# Editing a nanobody against a Thiomicrorhabdus substrate-binding protein

The starting design is a 120-residue nanobody modelled against a substrate-binding domain-containing protein from Thiomicrorhabdus. It sits mainly on target loops, using its framework and all three CDR loops.

Target sequence: MVIVNPSVQAEDIDAQTLGRIYAMQIKNWNDGQPVRVFTFPSNSKVHHQFVISKMKIQPHQLERLWNRLIFTGTGRTPTVVKNVQEMLQKVKSTPGAIGYVTDSDVTSDVKVLVIGK

Starting design: EVQLVESGGGLVQAGGSLRLSCAASGFTVSDYALYWYRQAPGKEREWVAAILRDGDTNYADSVKGRFTISRDNSKNTVYLQMNSLKPEDTAVYYCNVFRRLGRRSQKNYWGQGTQVTVSS

Predicted complex (target, then binder):
Amino acid sequence: MVIVNPSVQAEDIDAQTLGRIYAMQIKNWNDGQPVRVFTFPSNSKVHHQFVISKMKIQPHQLERLWNRLIFTGTGRTPTVVKNVQEMLQKVKSTPGAIGYVTDSDVTSDVKVLVIGK
Amino acid sequence: EVQLVESGGGLVQAGGSLRLSCAASGFTVSDYALYWYRQAPGKEREWVAAILRDGDTNYADSVKGRFTISRDNSKNTVYLQMNSLKPEDTAVYYCNVFRRLGRRSQKNYWGQGTQVTVSS
Repeated sequence: MVIVNPSVQAEDIDAQTLGRIYAMQIKNWNDGQPVRVFTFPSNSKVHHQFVISKMKIQPHQLERLWNRLIFTGTGRTPTVVKNVQEMLQKVKSTPGAIGYVTDSDVTSDVKVLVIGK
Repeated sequence: EVQLVESGGGLVQAGGSLRLSCAASGFTVSDYALYWYRQAPGKEREWVAAILRDGDTNYADSVKGRFTISRDNSKNTVYLQMNSLKPEDTAVYYCNVFRRLGRRSQKNYWGQGTQVTVSS
């Protein structure tokens, strides 16, 4: 489940747009609000399942993009959270935030973003 | 039935102040995060402020330091105190609550809005 701070007005996006957001290529939502990206550690099962199922790419491809951003100093990488509790806390408290959790972990404080084809 | 009713808008000169009210019914305001948004003519609706269930507040950069969101649980009402108003603050202001109705069911509720006009 892709989750966003309720300040994010979008109800859905396509998988390509999701991939561009996590590749740090999209900096603002359509209304100009900055995108704030949160992720689990790259070696976690939840991260792998998310990247493969929702973005349709391999996790190492995304990690290489992030490493390039760090090496070249040309952009920021996503903020890494330690666990589901921190993911939910960061997304509910950060305007413009996007993250992900399993379906069973979704709470009333976050908005689900529908991912299309 | 969830309802949100905004009030307190009006015409004010630049540098002035207004307090907006959002009276809620059909739910308890302390159980949800509530939000203020605004929409100027010809522009997209933009987020202004949030008050979370625990009372923490957040503001858009454009209003930080000038606007204060607050909550009165006894009146089931959320307020937006707007100080040092500028012509660019001119917009219809909307109160919003987001509610999760089930695991895969969610809804945003909007008020009808209240007009704020700031003259130079």

All structures and binding outcomes here are in silico predictions from a model of the interface, not measurements. Numbering runs sequentially along each chain, without an antibody scheme, and residues belong to the binder unless marked as the target's.

Y35 and framework residues Y37, R45 and W47 meet the loop containing target P6, S7 and Q9. In CDR2, L52 and N58 rest on target S93 and P95, while R53 forms a salt bridge with target D109. CDR3 lies along target V106 to V112.

Each candidate is made from, and compared with, the parent: the best design so far.

## 1. N58→L and R100→Q

What happens with leucine in CDR2 and an uncharged glutamine in CDR3?

Result: The candidate ranks far worse. In the parent, N58 touches target P95, while R100 lies against target V106 and S108 and hydrogen-bonds to the backbone of target T107 and V110. The candidate has no reliable pose. Glutamine may lack the reach for those bonds, but neither edit is isolated.

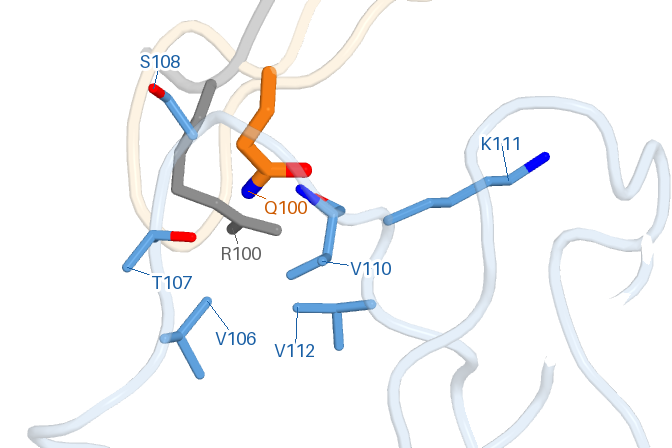
R100→Q beside target V106, T107, S108 and V110, with the old side chain gray, the new one orange and target residues blue. In every panel, a dashed line is a polar contact in that particular model; the description keeps to bonds found in a majority of the models.

## 2. L52→F

How does an aromatic ring fare at this CDR2 position?

Result: The edit is predicted to be deleterious. L52 rests against target S93, and with phenylalanine the model cannot place the binder confidently. The larger ring may fit poorly in this parent's arrangement.

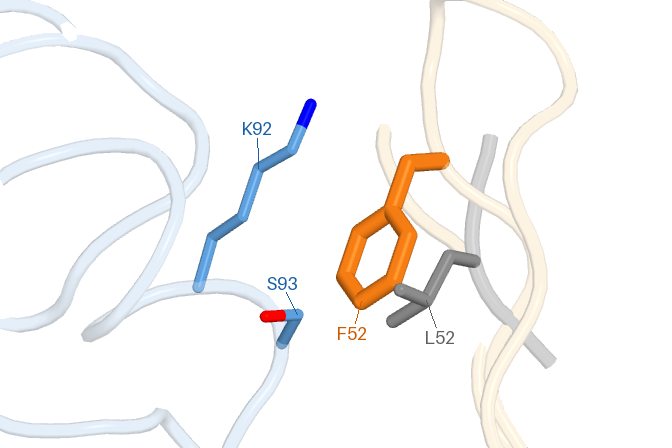
L52→F near target K92 and S93.

## 3. Y35→F

What follows from removing this CDR1 hydroxyl?

Result: The candidate is predicted to bind worse. Y35 packs against target P6. Phenylalanine keeps the ring yet gives no dependable pose, suggesting a role for the hydroxyl that this contact does not explain.

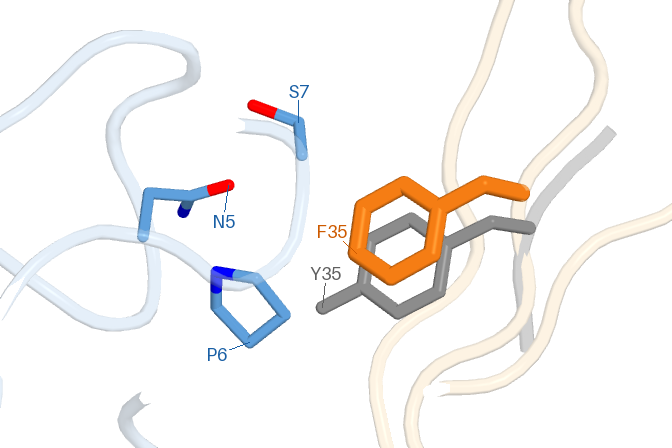
Y35→F beside target N5, P6 and S7.

## 4. F98→K and Q106→M

How does CDR3 respond to lysine and methionine?

Result: Together they are predicted to be strongly deleterious. F98 covers target P6, V110 and K111, and Q106 touches target V112 and hydrogen-bonds to its backbone. No convincing pose remains. A charge on a largely nonpolar patch could be responsible, as could the loss of glutamine's polar group.

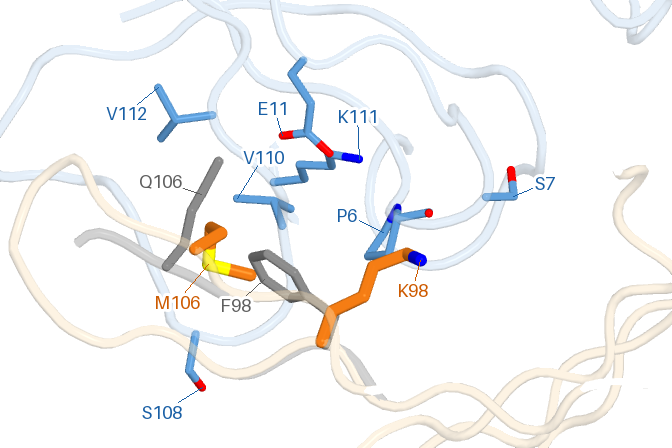
F98→K and Q106→M laid onto the parent's pose, near target P6, V110, K111 and V112.

## 5. A33→G

What does removing a methyl group from CDR1 do?

Result: The candidate ranks better and becomes the parent. Neither residue makes steady contact with the target. Elsewhere, framework E44 gains packing against target D31, and R45 gains a hydrogen bond to target Q9. Glycine's small size or flexibility may let the binder settle differently.

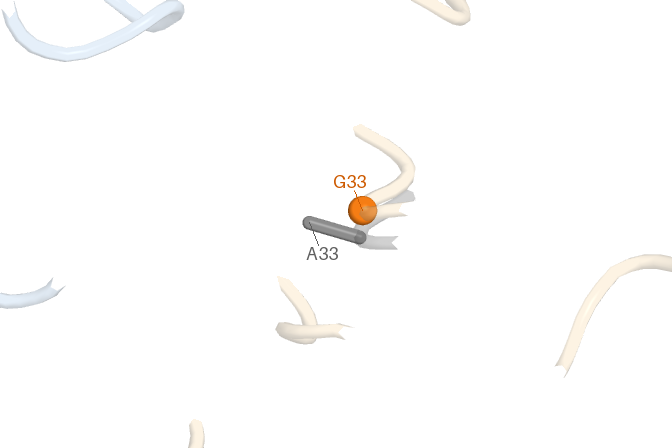
A33→G, with no target residue close enough to draw.

## 6. N108→Q

Does the length of this CDR3 amide matter?

Result: The edit is predicted to be beneficial and is carried forward. N108 only grazes target E11 and K111, whereas Q108 hydrogen-bonds to target K111 and the backbone of target P6. The extra methylene probably brings the amide within reach of these partners.

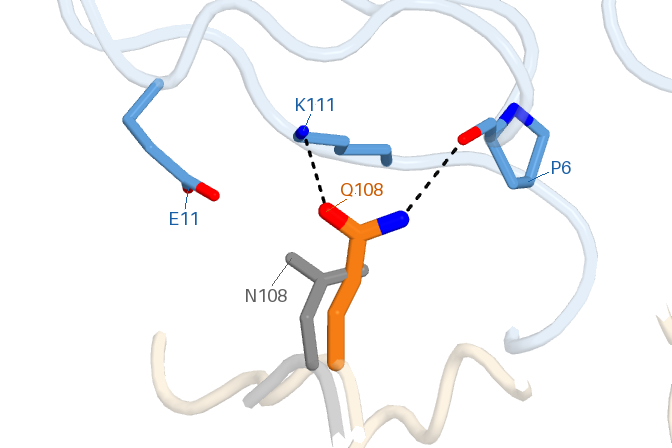
N108→Q among target P6, E11 and K111.

## 7. L52→F and N58→L

What happens when these CDR2 edits meet in the current parent?

Result: The candidate is predicted to bind better, and both edits are kept. F52 packs against target K92 and D109, leaving target S93, which L52 touched. L58 covers target S93 as well as target P95, the partner of N58.

The pose shifts. Y32 now touches target S108, the G33 backbone hydrogen-bonds to that serine, and Y35 bonds to its backbone. In exchange, Y35 loses its packing against target S7, and Y37 loses its bond to the target S7 backbone and its packing against target Q9.

Both edits appeared earlier in candidates that ranked worse. They may complement each other, or depend on G33 and Q108, so neither earns the credit alone.

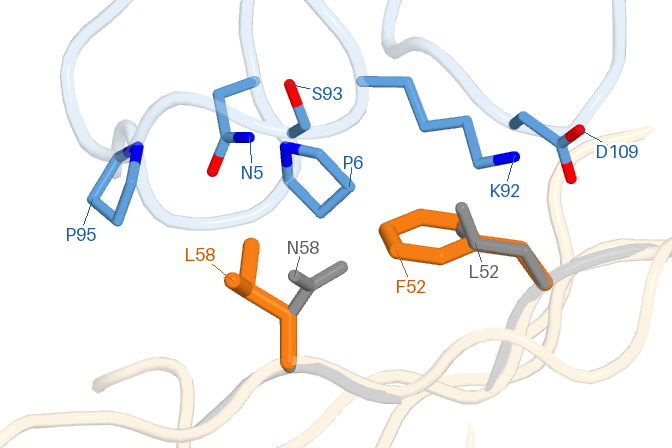
L52→F and N58→L near target K92, S93, P95 and D109, with the old binder laid onto the new pose.

## 8. F52→I

How does a branched aliphatic side chain compare with the ring?

Result: It ranks far worse. I52 still touches target K92 but loses target D109. The pose shifts, restoring the earlier contacts with target S7 and Q9 while Y32, G33 and Y35 let go of target S108. This suggests that the ring supports the parent's arrangement.

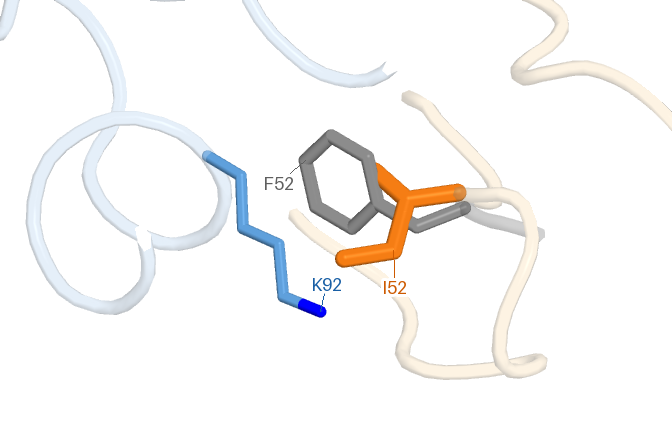
F52→I beside target K92, with the old binder laid onto the new pose.

## 9. F98→N

What does a small polar residue do at this CDR3 position?

Result: Predicted binding is much worse. F98 now lies against target P6, S108, V110 and K111, spanning two loops, and the asparagine candidate cannot be placed reliably. A short amide probably cannot replace that broad nonpolar surface.

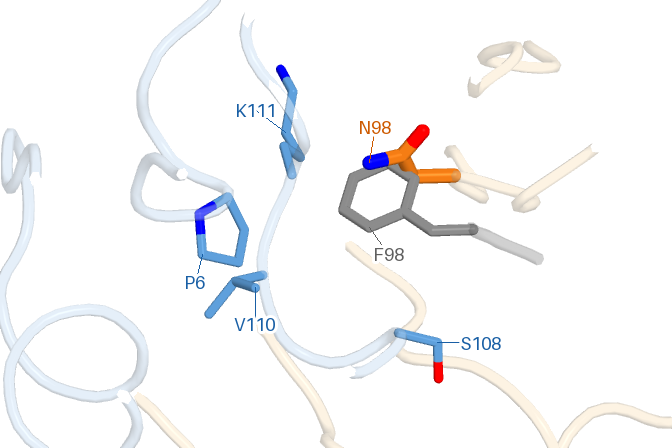
F98→N among target P6, S108, V110 and K111.

## 10. G33→Y and Y35→V

What if CDR1 carries its tyrosine two positions earlier?

Result: The pair is predicted to be strongly deleterious. Y33 packs against target P6, S108, D109 and V110, and V35 retains target P6, but the hydrogen bonds from G33 and Y35 to target S108 disappear.

The shifted pose gains framework packing against target Q9 and D31, while Y32, W47 and R53 lose target S108, P6 and T107 respectively. The added packing apparently does not repay these losses.

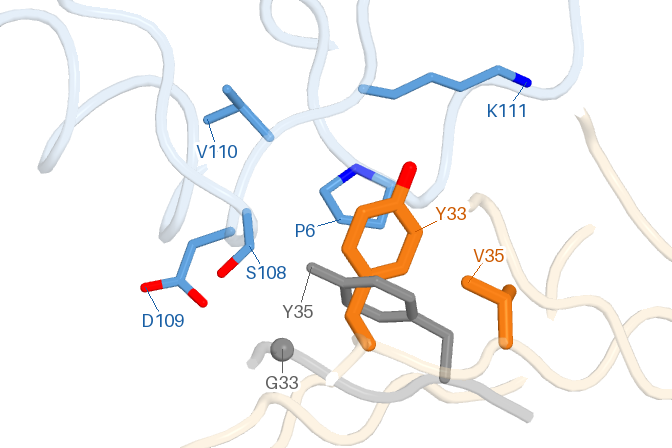
G33→Y and Y35→V near target P6, S108, D109 and V110.

## 11. R103→T and R104→K

What comes of replacing neighbouring arginines in CDR3?

Result: The change is predicted to be neutral, and the parent stays. Position 103 only brushes target D103 either way. R104 touches target M1 and bonds through its backbone to target D103, whereas K104 has no steady contact. R104 also sits near the like charge of target K54, so relief of repulsion may offset the loss, or these contacts may simply matter little.

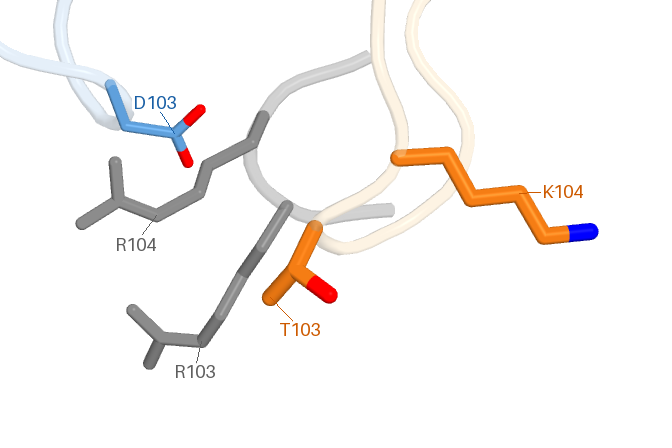
R103→T and R104→K near target D103, with the old binder laid onto the new pose.

## 12. F98→D and R100→L

How do an acid and a leucine fare in CDR3?

Result: The candidate ranks far worse. D98 scarcely reaches the patch that F98 covered. L100 has no steady contact, whereas R100 touches target V106 and holds target D103 by a salt bridge and a bond to its backbone.

R99 gains packing against target V106 and V112, but R104 loses its bond to target D103, and Q106 loses target V110 and K111. Lost nonpolar packing and lost charge pairing may both contribute.

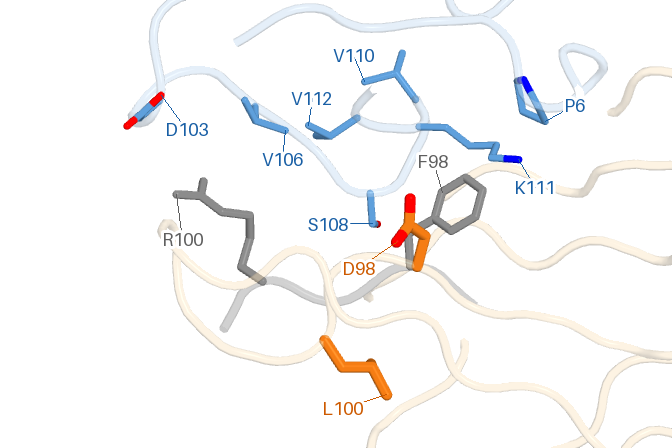
F98→D and R100→L near target P6, D103, V106, V110 and K111.

## 13. Y35→L and L58→A

What is the effect of smaller side chains in CDR1 and CDR2?

Result: The candidate is predicted to bind much worse. Y35 touches target P6 and bonds to the target S108 backbone, while L58 covers target S93 and P95. No trustworthy pose emerges. Leucine lacks the hydroxyl and alanine offers less surface, so either edit could be responsible.

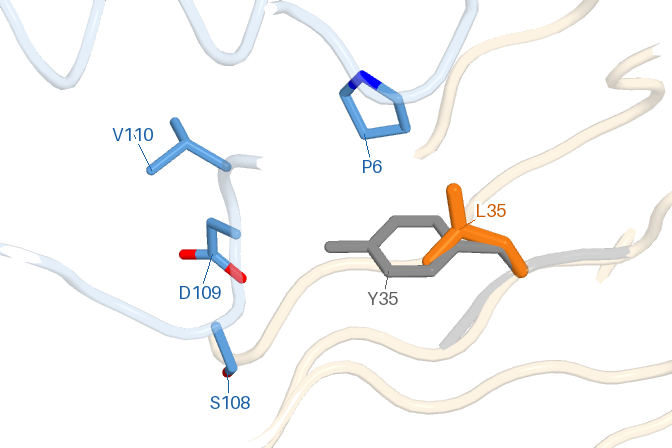
Y35→L laid onto the parent's pose, near target P6, S108, D109 and V110.

## 14. F52→W

How does a larger aromatic fare in CDR2?

Result: Tryptophan ranks far worse. F52 fits against target K92 and D109, but W52 leaves the binder's placement uncertain. The double ring may be too bulky for this space.

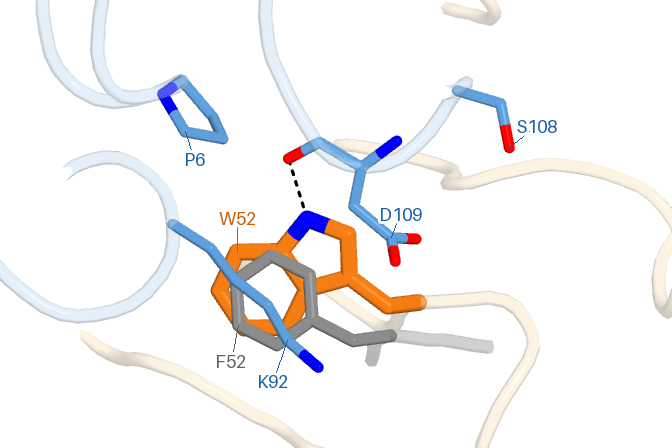
F52→W near target P6, K92, S108 and D109.

## 15. G33→P and F98→L

What happens with proline in CDR1 and leucine in CDR3?

Result: A strongly deleterious effect is predicted. Proline restricts the backbone and lacks an amide hydrogen, which could disrupt the bond from G33 to target S108. Leucine offers less surface than F98 to target P6, V110 and K111. The pose is unresolved, and the two effects cannot be separated.

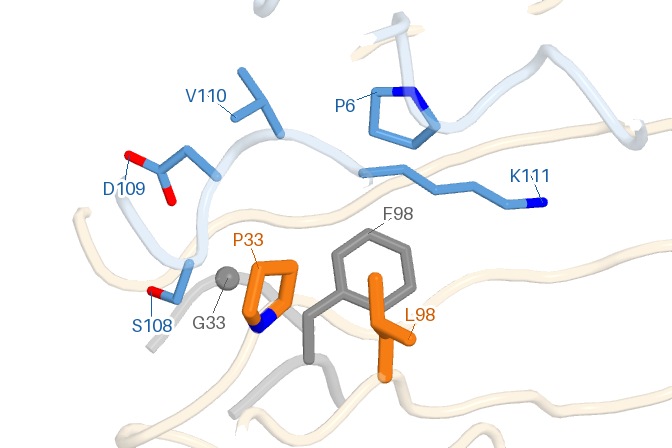
G33→P and F98→L near target P6, S108, V110 and K111.

## 16. L58→M

Does the shape of this nonpolar CDR2 side chain matter?

Result: With methionine, the candidate is predicted to bind far worse. L58 sits against target S93 and P95, while M58 yields no reliable pose. Leucine's compact branch may suit that surface better than a longer, flexible chain.

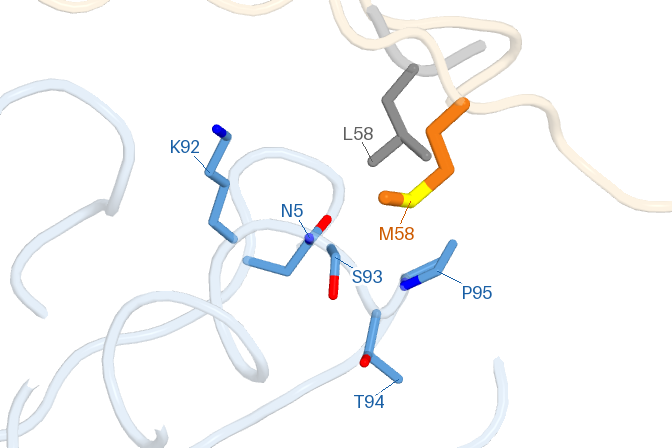
L58→M beside target K92, S93, T94 and P95.

## 17. D31→F

What does exchanging a CDR1 acid for an aromatic do?

Result: The candidate ranks far worse. D31 makes only glancing contact with target S108, yet with F31 the model finds no convincing placement. The contacts do not explain so large an effect.

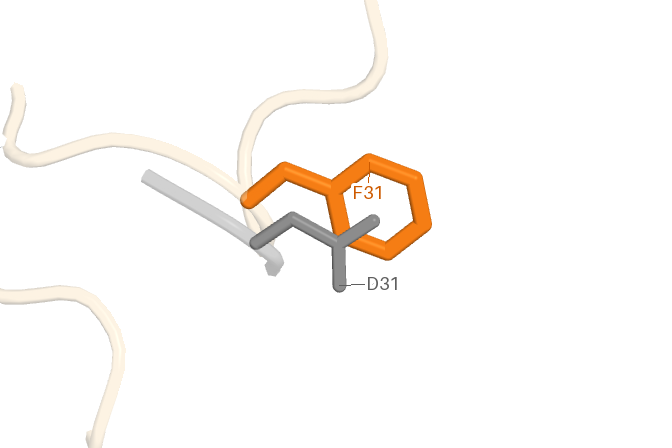
D31→F, with no target residue near enough to show.

## 18. F52→Y

What follows from adding a hydroxyl to this CDR2 ring?

Result: The edit is predicted to be strongly deleterious. F52 lies against target K92 and D109, and tyrosine gives no dependable pose. Although both neighbours are charged, the hydroxyl may crowd them or be buried without a well-placed partner.

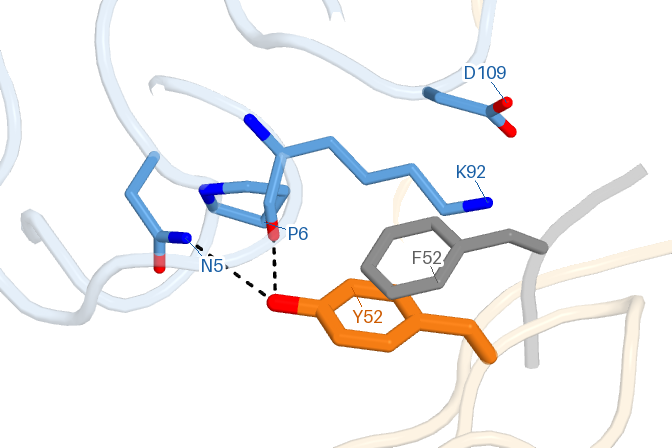
F52→Y near target N5, P6, K92 and D109.

## 19. R53→K

How does lysine compare with arginine in CDR2?

Result: Predicted binding is much worse. R53 packs against target T107 and D109, and holds the latter by a salt bridge and a backbone hydrogen bond. Lysine keeps the charge, but the candidate has no settled pose. Arginine's reach and flat guanidinium group probably matter too.

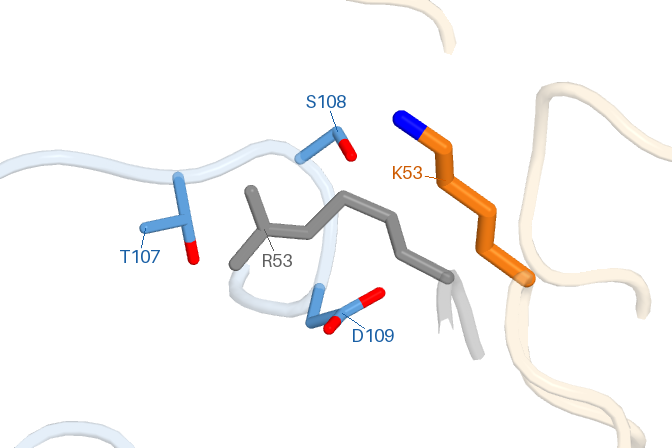
R53→K beside target T107, S108 and D109.

## The best design and what the target wants

Candidate 7 is the best overall. It carries A33→G, L52→F, N58→L and N108→Q, ranks far better than the starting design, and has a confidently predicted interface.

Final design: EVQLVESGGGLVQAGGSLRLSCAASGFTVSDYGLYWYRQAPGKEREWVAAIFRDGDTLYADSVKGRFTISRDNSKNTVYLQMNSLKPEDTAVYYCNVFRRLGRRSQKQYWGQGTQVTVSS

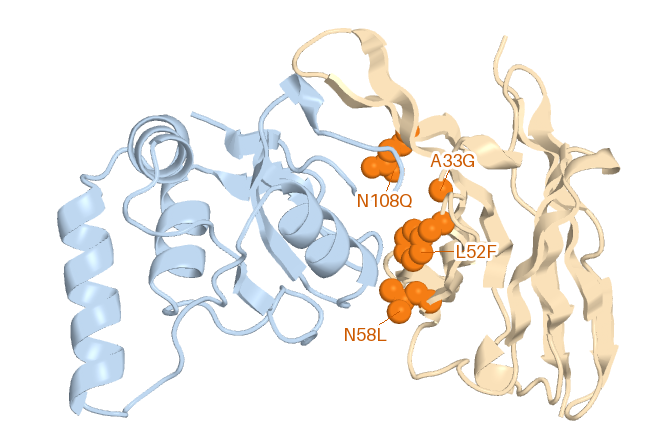
The final complex, with the target pale blue, the binder pale orange and side chains that differ from the start as orange spheres.

The predictions favor a binder that spans the loop around target P6 and the stretch from target V106 to V112. Phenylalanine at 98 bridges them, as does tyrosine at 35, with a ring for packing and a hydroxyl for hydrogen bonding. Glycine at 33 offers its backbone to target S108, while framework Y37, R45 and W47 hold target P6, S7 and Q9.

In CDR2, they favor phenylalanine at 52 together with leucine at 58, covering target K92, S93, P95 and D109, and arginine at 53 to pair with target D109. In CDR3, they favor glutamine over asparagine at 108, where it bonds to target E11 in the final pose. R100 and Q106 supply long polar side chains that reach the target's backbone, though each is edited only alongside another residue.

The predictions disfavor polar replacements for F98, the loss of Y35, and phenylalanine at 31. Even similar residues rank far worse in the final CDR2: isoleucine, tryptophan or tyrosine at 52, lysine at 53 and methionine at 58. Only the paired edits at 103 and 104 are predicted to be neutral.